# Editing a nanobody against an IscA/HesB family protein

The target is an IscA/HesB family protein from Desulfatitalea.

Target sequence: MLNVTDAAQERIARFFDDNEIKPIRVFMASRCGGSQMALALDSIHPDDATFEFAGIQYVVDKVFLELAQPIEIDFAGEGFKVTTALPSNGGCGGCGSSESCCS

Starting nanobody, numbered sequentially rather than by an antibody scheme: QVQLVESGGGLVQSGDSLRLSCTASGRTASLYIMGWYRQAPGKRRELVADIDSDGRPNYADSVKGRFTISRDNTKDTVYLQMNSLKPEDTAVYYCNAYDREVDLHYWGKGTQVTVSS

This is the structural model for those sequences.
Amino acid sequence: MLNVTDAAQERIARFFDDNEIKPIRVFMASRCGGSQMALALDSIHPDDATFEFAGIQYVVDKVFLELAQPIEIDFAGEGFKVTTALPSNGGCGGCGSSESCCS
Amino acid sequence: QVQLVESGGGLVQSGDSLRLSCTASGRTASLYIMGWYRQAPGKRRELVADIDSDGRPNYADSVKGRFTISRDNTKDTVYLQMNSLKPEDTAVYYCNAYDREVDLHYWGKGTQVTVSS
Repeated sequence: MLNVTDAAQERIARFFDDNEIKPIRVFMASRCGGSQMALALDSIHPDDATFEFAGIQYVVDKVFLELAQPIEIDFAGEGFKVTTALPSNGGCGGCGSSESCCS
Repeated sequence: QVQLVESGGGLVQSGDSLRLSCTASGRTASLYIMGWYRQAPGKRRELVADIDSDGRPNYADSVKGRFTISRDNTKDTVYLQMNSLKPEDTAVYYCNAYDREVDLHYWGKGTQVTVSS
């Protein structure tokens, strides 16, 4: 199950106003000492699940989708917020000190 | 938007070296972090190495000491020097770029690296 909020759909549509339309892939990026959900421009692969919202295609690896669903793509303030049923490994360390690695 | 073109993959024997190249075109001045991921059949795509705009590298533990990432800003190209290759390094290697301005990543098409024993 993949959902894309109206805010996220609008932001992606505005990006594609100035750019070639391509599928949006939801994937797990490795940064800041951990794993974090992210979005990328990519093509559709044979093992993808495909979703469409407002004429834009979203793709997720089928095996990954089974583990991570439900996935929600939102946009707030400065960037995309992607939530998942998978436990976050925390791209930042604990909450006991500075927040600098998360920003 | 940016387009990423990988090259340098191929079939080699265990212990050999390969150098991968990834050339960015389009909006390369807006890219902050570039790197390499790899995906073996039946496995998840995993980070191999990345390099930030200041040239600071980051490596996965499995390749540390064998692989070196570098960038040439005059050619908008990132290199991955892979030494002492092992059969477990066999995978499709994908270039990845992160554009902080739009909070989106870009993937290349991938290049196959096969290491025979």

Every structure and effect on binding below comes from computational prediction, not measurement.

## Variant 1: D103E

What D103E does to predicted binding is lower it. In the binder's CDR3, Asp103 rests against target Gly79 and Phe80 and hydrogen-bonds to the Phe80 backbone. Glu keeps all that, but binder Leu104 loses target Phe80, and binder Tyr37 loses its hydrogen bond to the target's Ser30 backbone. The longer side chain probably nudges its surroundings out of place. The starting sequence remains the working design.

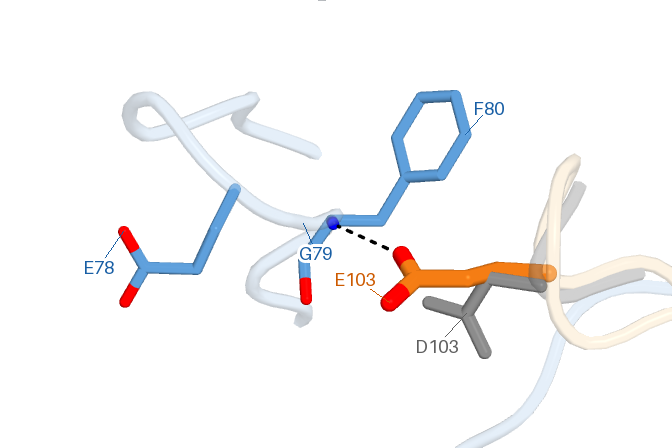
D103E beside target Gly79 and Phe80, with the old side chain gray, the new one orange and target residues blue. The close-ups each come from a single predicted structure, whose polar contacts are dashed; only those that persist from model to model count as bonds in the text.

## Variant 2: H105Y

Swap in H105Y and the nanobody is predicted to bind about as well as before. Binder His105, in CDR3, lies against target Phe27 and Ala40 while its backbone hydrogen-bonds to those of Leu39 and Leu41. Tyr preserves this and adds side contacts with target Ala38 and Leu39. Either flat ring seems to fit, with no clear reward for extra reach. His stays.

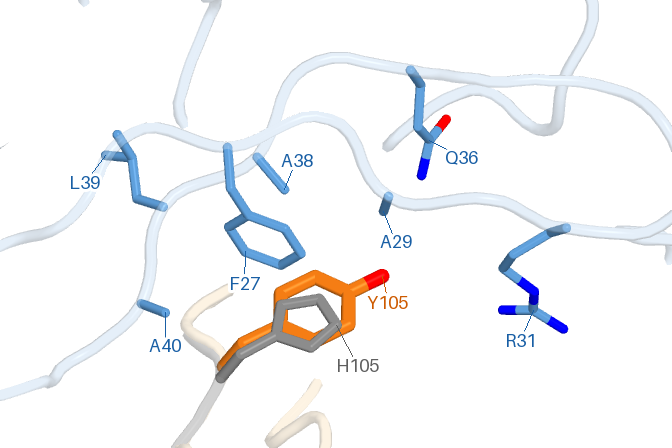
H105Y with target Phe27, Ala38, Leu39 and Ala40.

## Variant 3: N96P, V102I, Y106S

With N96P, V102I and Y106S together, the model suggests a less avid binder. All three are in CDR3. Pro96 drops a faint contact with target Phe27, Ile102 still meets Phe15, and Ser106 only grazes the Leu41 that Tyr leaned on. Binder Gln1 also loses a hydrogen bond to target Asn19. Losing the tyrosine's surface may matter, but no edit is isolated, and none is kept.

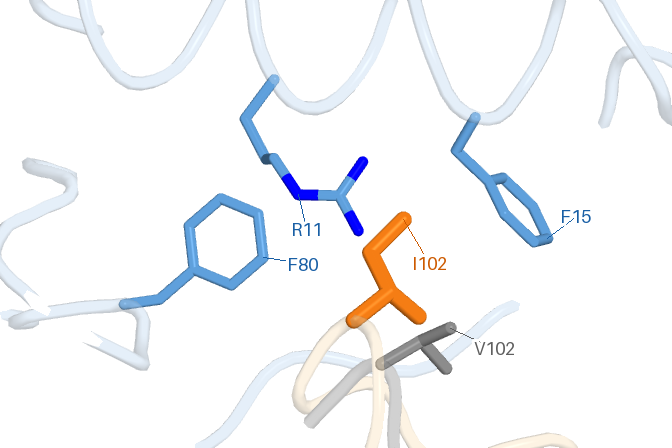
V102I near target Arg11, Phe15 and Phe80.

## Variant 4: D103G, H105K, Y106R

One would expect the D103G, H105K and Y106R variant to bind far more weakly than the working design. The original CDR3 residues touch target Phe80, Phe27 and Leu41 respectively. The variant cannot be placed reliably on the target, so its contacts are unknown. Trading two rings for flexible cations beside hydrophobic residues, while loosening the loop with Gly, is plausibly too much. It is discarded.

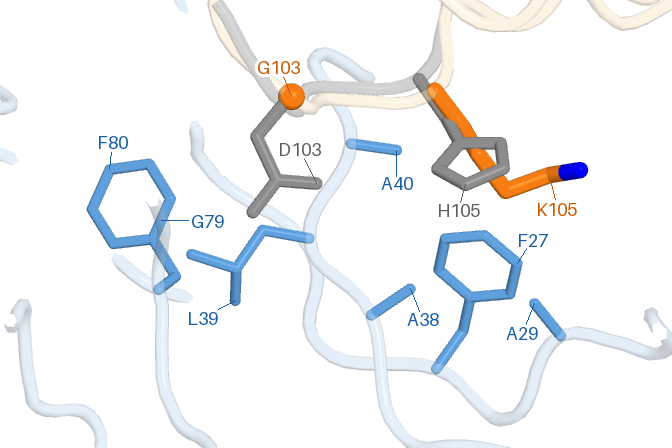
H105K and D103G laid onto the earlier design's pose, near target Phe27, Ala40 and Phe80.

## Variant 5: N58Y

The predicted verdict on N58Y is a gain. Asn58, in the binder's CDR2, has no lasting contact, whereas Tyr reaches Cys32 in a target loop. Binder Arg56 also picks up target Ser103. A broad ring likely covers the fairly nonpolar cysteine in a way the short amide cannot. This becomes the working design.

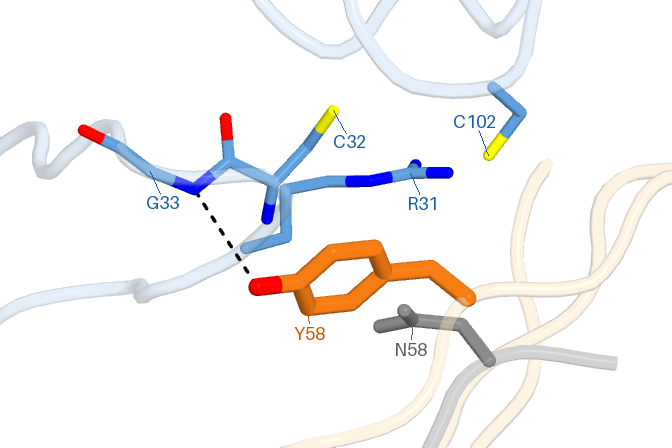
N58Y near target Arg31, Cys32 and Gly33.

## Variant 6: H105L

What happens to modelled binding with H105L is that it drops sharply. Leu keeps the contacts with target Phe27 and Ala40 and both backbone pairings, and the only loss is binder Arg56 against target Ser103. That hardly explains so large a drop. Since Tyr is tolerated, the site may favor a flat ring over a branched aliphatic group. His stays.

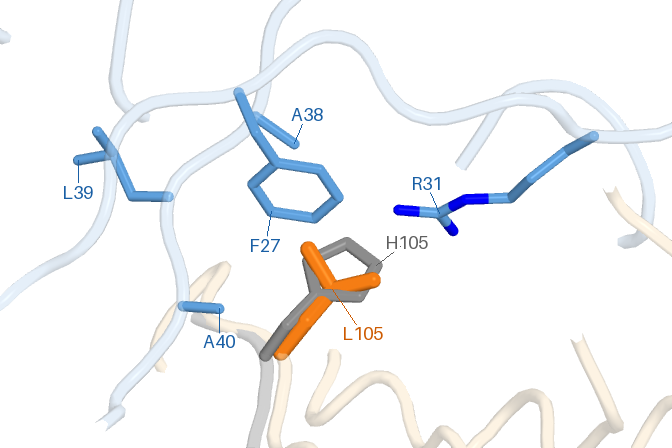
H105L with target Phe27, Leu39 and Ala40.

## Variant 7: V102T

Swap in V102T and you get a weaker binder in the prediction. Binder Val102 touches Phe15 on a target helix, as does Thr, while binder Arg56 again loses target Ser103. The two side chains are nearly the same shape, so the likely cost is putting a hydroxyl in place of a methyl beside a nonpolar ring. Val is retained.

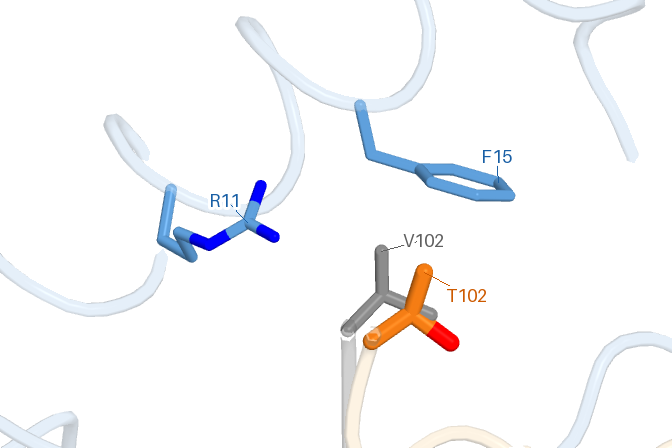
V102T near target Arg11 and Phe15.

## Variant 8: I33T

With I33T, the nanobody is expected to bind less avidly. Ile33, in CDR1, nestles against target Arg31, which the smaller Thr scarcely reaches. The binder's Arg56 also lets go of target Ser103. Arginine has a long hydrocarbon stem beneath its charge, and Ile probably covers it better. The edit is dropped.

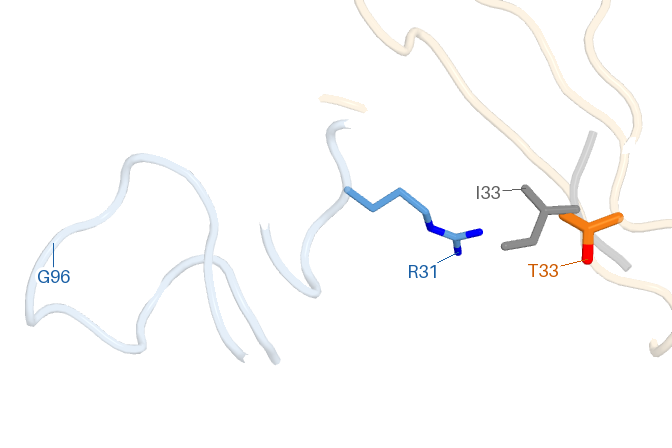
I33T with target Arg31 and Gly96.

## Variant 9: Y106E

One would expect the Y106E variant to hold the target less tightly than the working design. Glu still touches target Leu41, as Tyr does, but the binder shifts its pose and its Arg56 loses target Ser103. A carboxylate is presumably a poorer neighbor for leucine than an aromatic ring. Tyr106 stays.

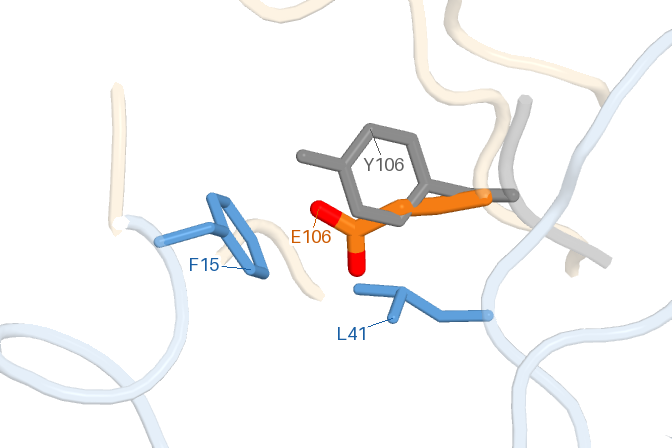
Y106E near target Phe15 and Leu41.

## Variant 10: Y32G, Y58N, H105I

For Y32G, Y58N and H105I combined, the computed verdict is a large loss. Binder position 32, in CDR1, has no steady partner either way. Asn58 only brushes target Cys32, and Ile105 keeps the histidine's contacts, though the pose moves. The result fits the earlier preference for rings at 58 and 105, but the blame cannot be divided. Nothing carries forward.

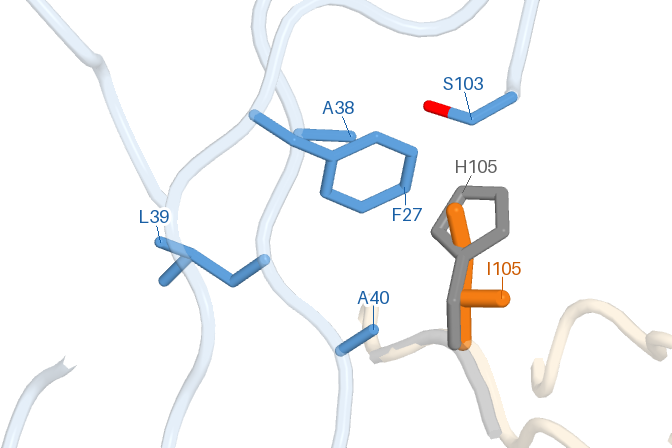
H105I with target Phe27, Leu39 and Ala40.

## Variant 11: S30G, D52L, D54L

What S30G, D52L and D54L do to predicted binding is raise it. Binder position 30, in CDR1, stays out of contact. In CDR2, neither aspartate has a stable partner, but Leu52 meets target Cys102 and Leu54 meets Glu99, both in the target's tail. Removing negative charge near that glutamate could help, as could the added contact, though no edit can be credited separately. All three enter the working design.

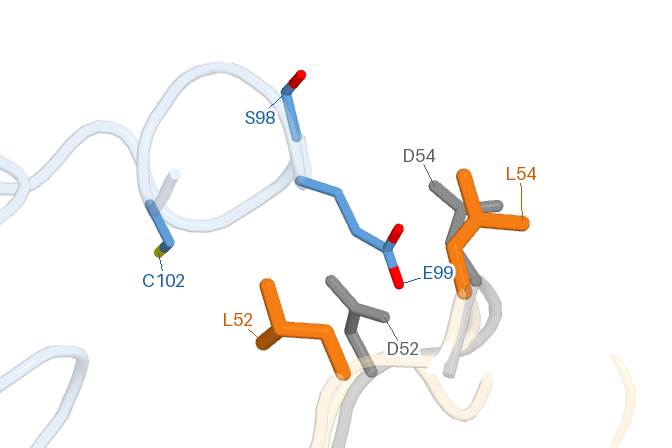
D52L and D54L near target Ser98, Glu99 and Cys102.

## Variant 12: L52F

Swap in L52F and the modelled binder ends up weaker. Phe keeps target Cys102 and adds Arg31 and Glu99, but other contacts suffer. Binder Tyr98 loses target Arg31, Tyr58 loses target Gly33, and Arg56 loses a hydrogen bond to the target's Cys102 backbone. The bulky ring seems to crowd out useful neighbors, and it is not kept.

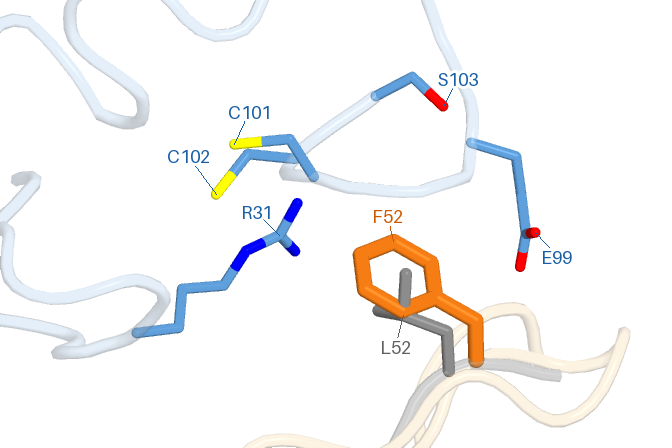
L52F among target Arg31, Glu99 and Cys102.

## Variant 13: L52T

With L52T, the prediction points to more avid binding. Thr gives up the leucine's contact with target Cys102 and makes no steady replacement, and binder Arg56 loses its hydrogen bond to that residue's backbone. Contacts therefore do not explain the gain. Given the Phe result, a small side chain may simply leave its neighbors more room. Thr52 joins the working design.

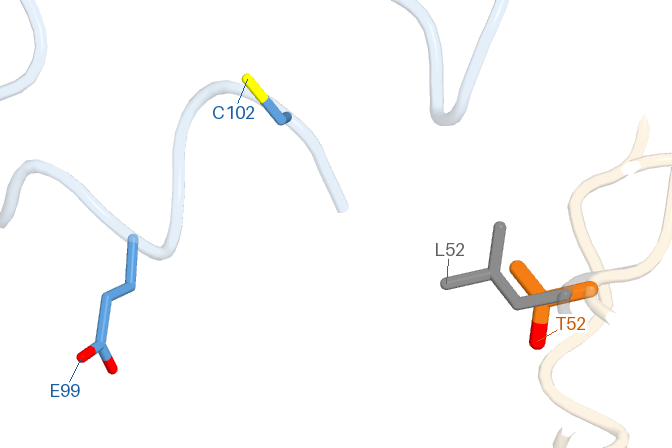
L52T near target Glu99 and Cys102.

## Variant 14: R27K, I33T, Y98Q

One would expect the R27K, I33T and Y98Q variant to bind much less tightly. In CDR1, Lys27 trades a marginal contact with target Asn19 for a hydrogen bond to the Asp18 backbone. Meanwhile Thr33 and CDR3's Gln98 both lose target Arg31. I33T was already unfavorable alone, and uncovering the arginine further may compound that. The working design is unchanged.

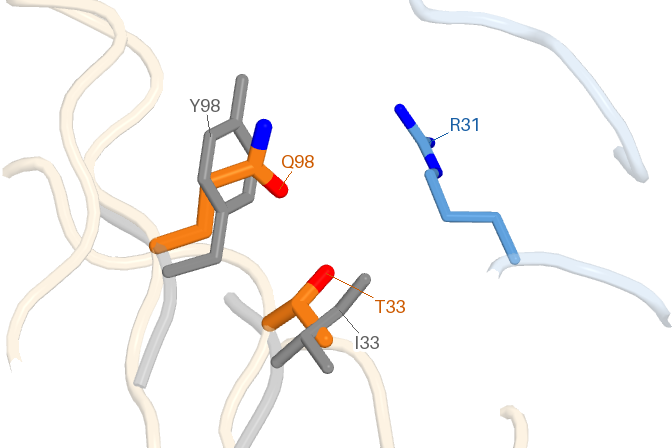
I33T and Y98Q around target Arg31.

## Variant 15: Y98F

The predicted verdict on Y98F is a loss. Binder Tyr98 lies against target Arg31, while Phe makes no persistent contact. Only the hydroxyl differs, so it probably supplies reach or polarity that holds the ring by the arginine, although no specific hydrogen bond is evident. Tyr stays.

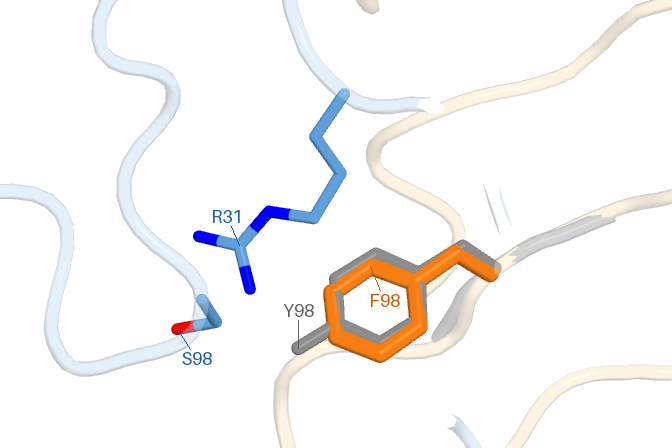
Y98F near target Arg31 and Ser98.

## Variant 16: Y58N

What happens with Y58N is that predicted binding falls. Reverting to Asn removes the contacts with target Cys32 and Gly33, and binder Ile33 also loses target Arg31. This mirrors variant 5 and suggests that the ring helps steady this whole stretch of the target. Tyr58 is retained.

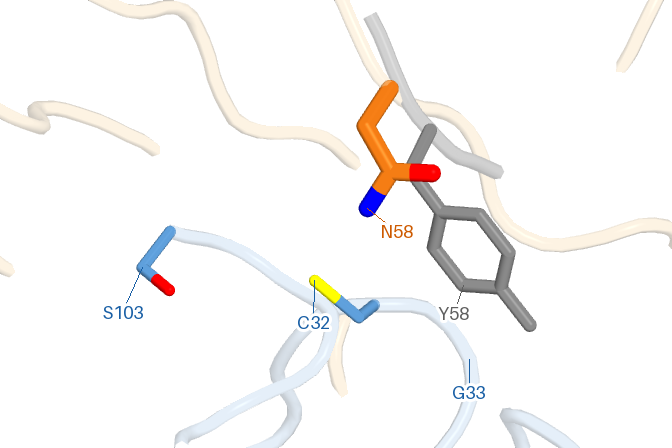
Y58N near target Cys32 and Gly33.

## Variant 17: Y58E, V102T, H105Y

Swap in Y58E, V102T and H105Y and the nanobody is predicted to be a weaker binder. Glu58 exchanges the ring's coverage of target Cys32 and Gly33 for a hydrogen bond to the Cys32 backbone. Thr102 still touches target Phe15, and Tyr105 spreads onto Ala29, Ala38 and Leu39. Earlier, H105Y alone was neutral and V102T unfavorable, so the effect of Glu58 is unresolved. None is kept.

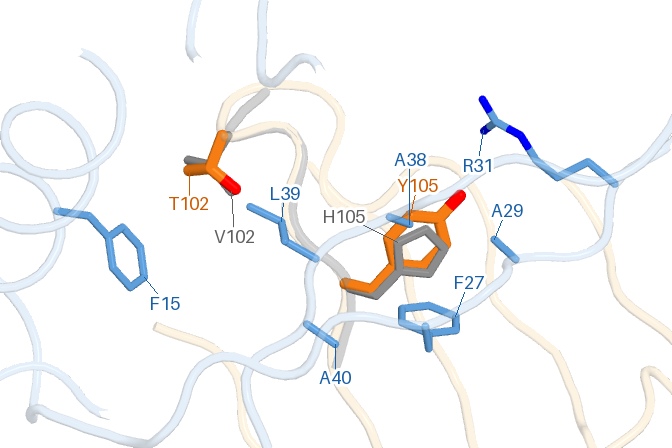
H105Y and V102T with target Phe15, Phe27, Ala29 and Ala38.

## Variant 18: L104M

With L104M, the binder is expected to grip the target less avidly. Leu104, in CDR3, sits among target Phe15, Leu39 and Phe80. Met keeps Leu39 but lies along Ala40 and Leu41, leaving both phenylalanines. Branched Leu apparently fills this hydrophobic pocket better than a flexible, unbranched chain, so it stays.

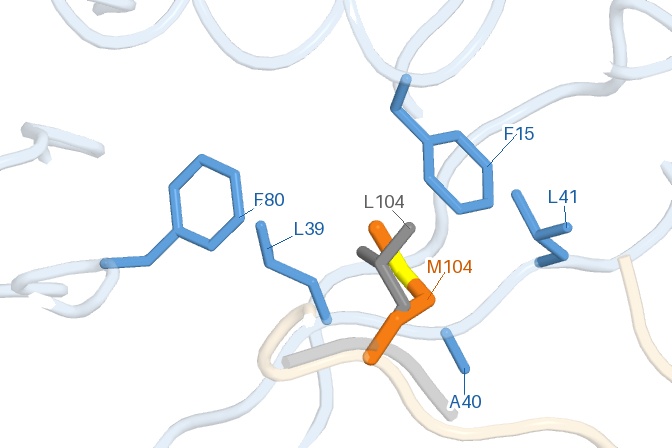
L104M with target Phe15, Leu39, Ala40, Leu41 and Phe80.

## What this target wants from a binder

The best design is variant 13, which differs from the start by S30G, D52T, D54L and N58Y. It is predicted to bind far better than the starting nanobody, with a confidently modelled interface.

Final sequence: QVQLVESGGGLVQSGDSLRLSCTASGRTAGLYIMGWYRQAPGKRRELVADITSLGRPYYADSVKGRFTISRDNTKDTVYLQMNSLKPEDTAVYYCNAYDREVDLHYWGKGTQVTVSS

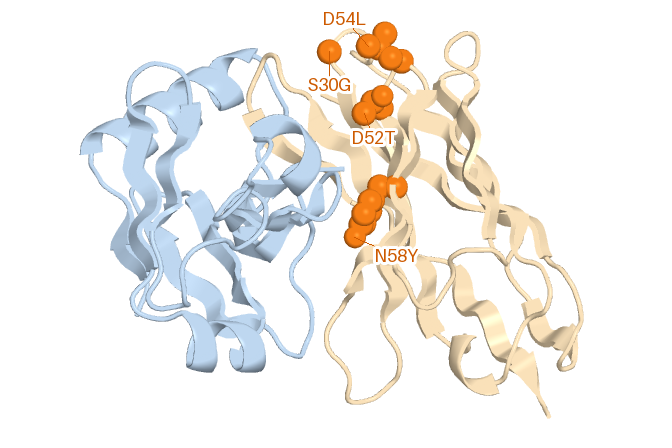
The final complex, with the target pale blue, the binder pale orange and side chains that differ from the start as orange spheres.

The predictions favor keeping the binder's CDR3 stretch from 102 to 106. That means nonpolar Val102 against target Phe15, short Asp103 bonding to the Phe80 backbone, and Leu104 among Phe15, Leu39 and Phe80. Position 105 pairs its backbone with target Leu39 and Leu41 and does best with a ring, His or Tyr, beside Phe27. Tyr106 covers target Leu41. Binder framework residues Gln1, Tyr37, Leu47 and Trp107 also make contact, but were never varied.

Around target Arg31, Cys32 and Gly33, the predictions favor Ile33 and Tyr98 against the arginine and Tyr58 over the following loop. Small, neutral Thr is preferred to Leu or Phe at binder position 52. Gly30 and Leu54 were only tested as part of a group, so their own value is unknown.

The modelled results argue against bulk at 52, an aliphatic residue at 105, longer side chains at 103 or 104, and polar replacements at 33, 102 or 106. They also caution against choosing an edit just because it touches more of the target: Phe52 adds contacts and fares worse, while Thr52 sheds them and fares better.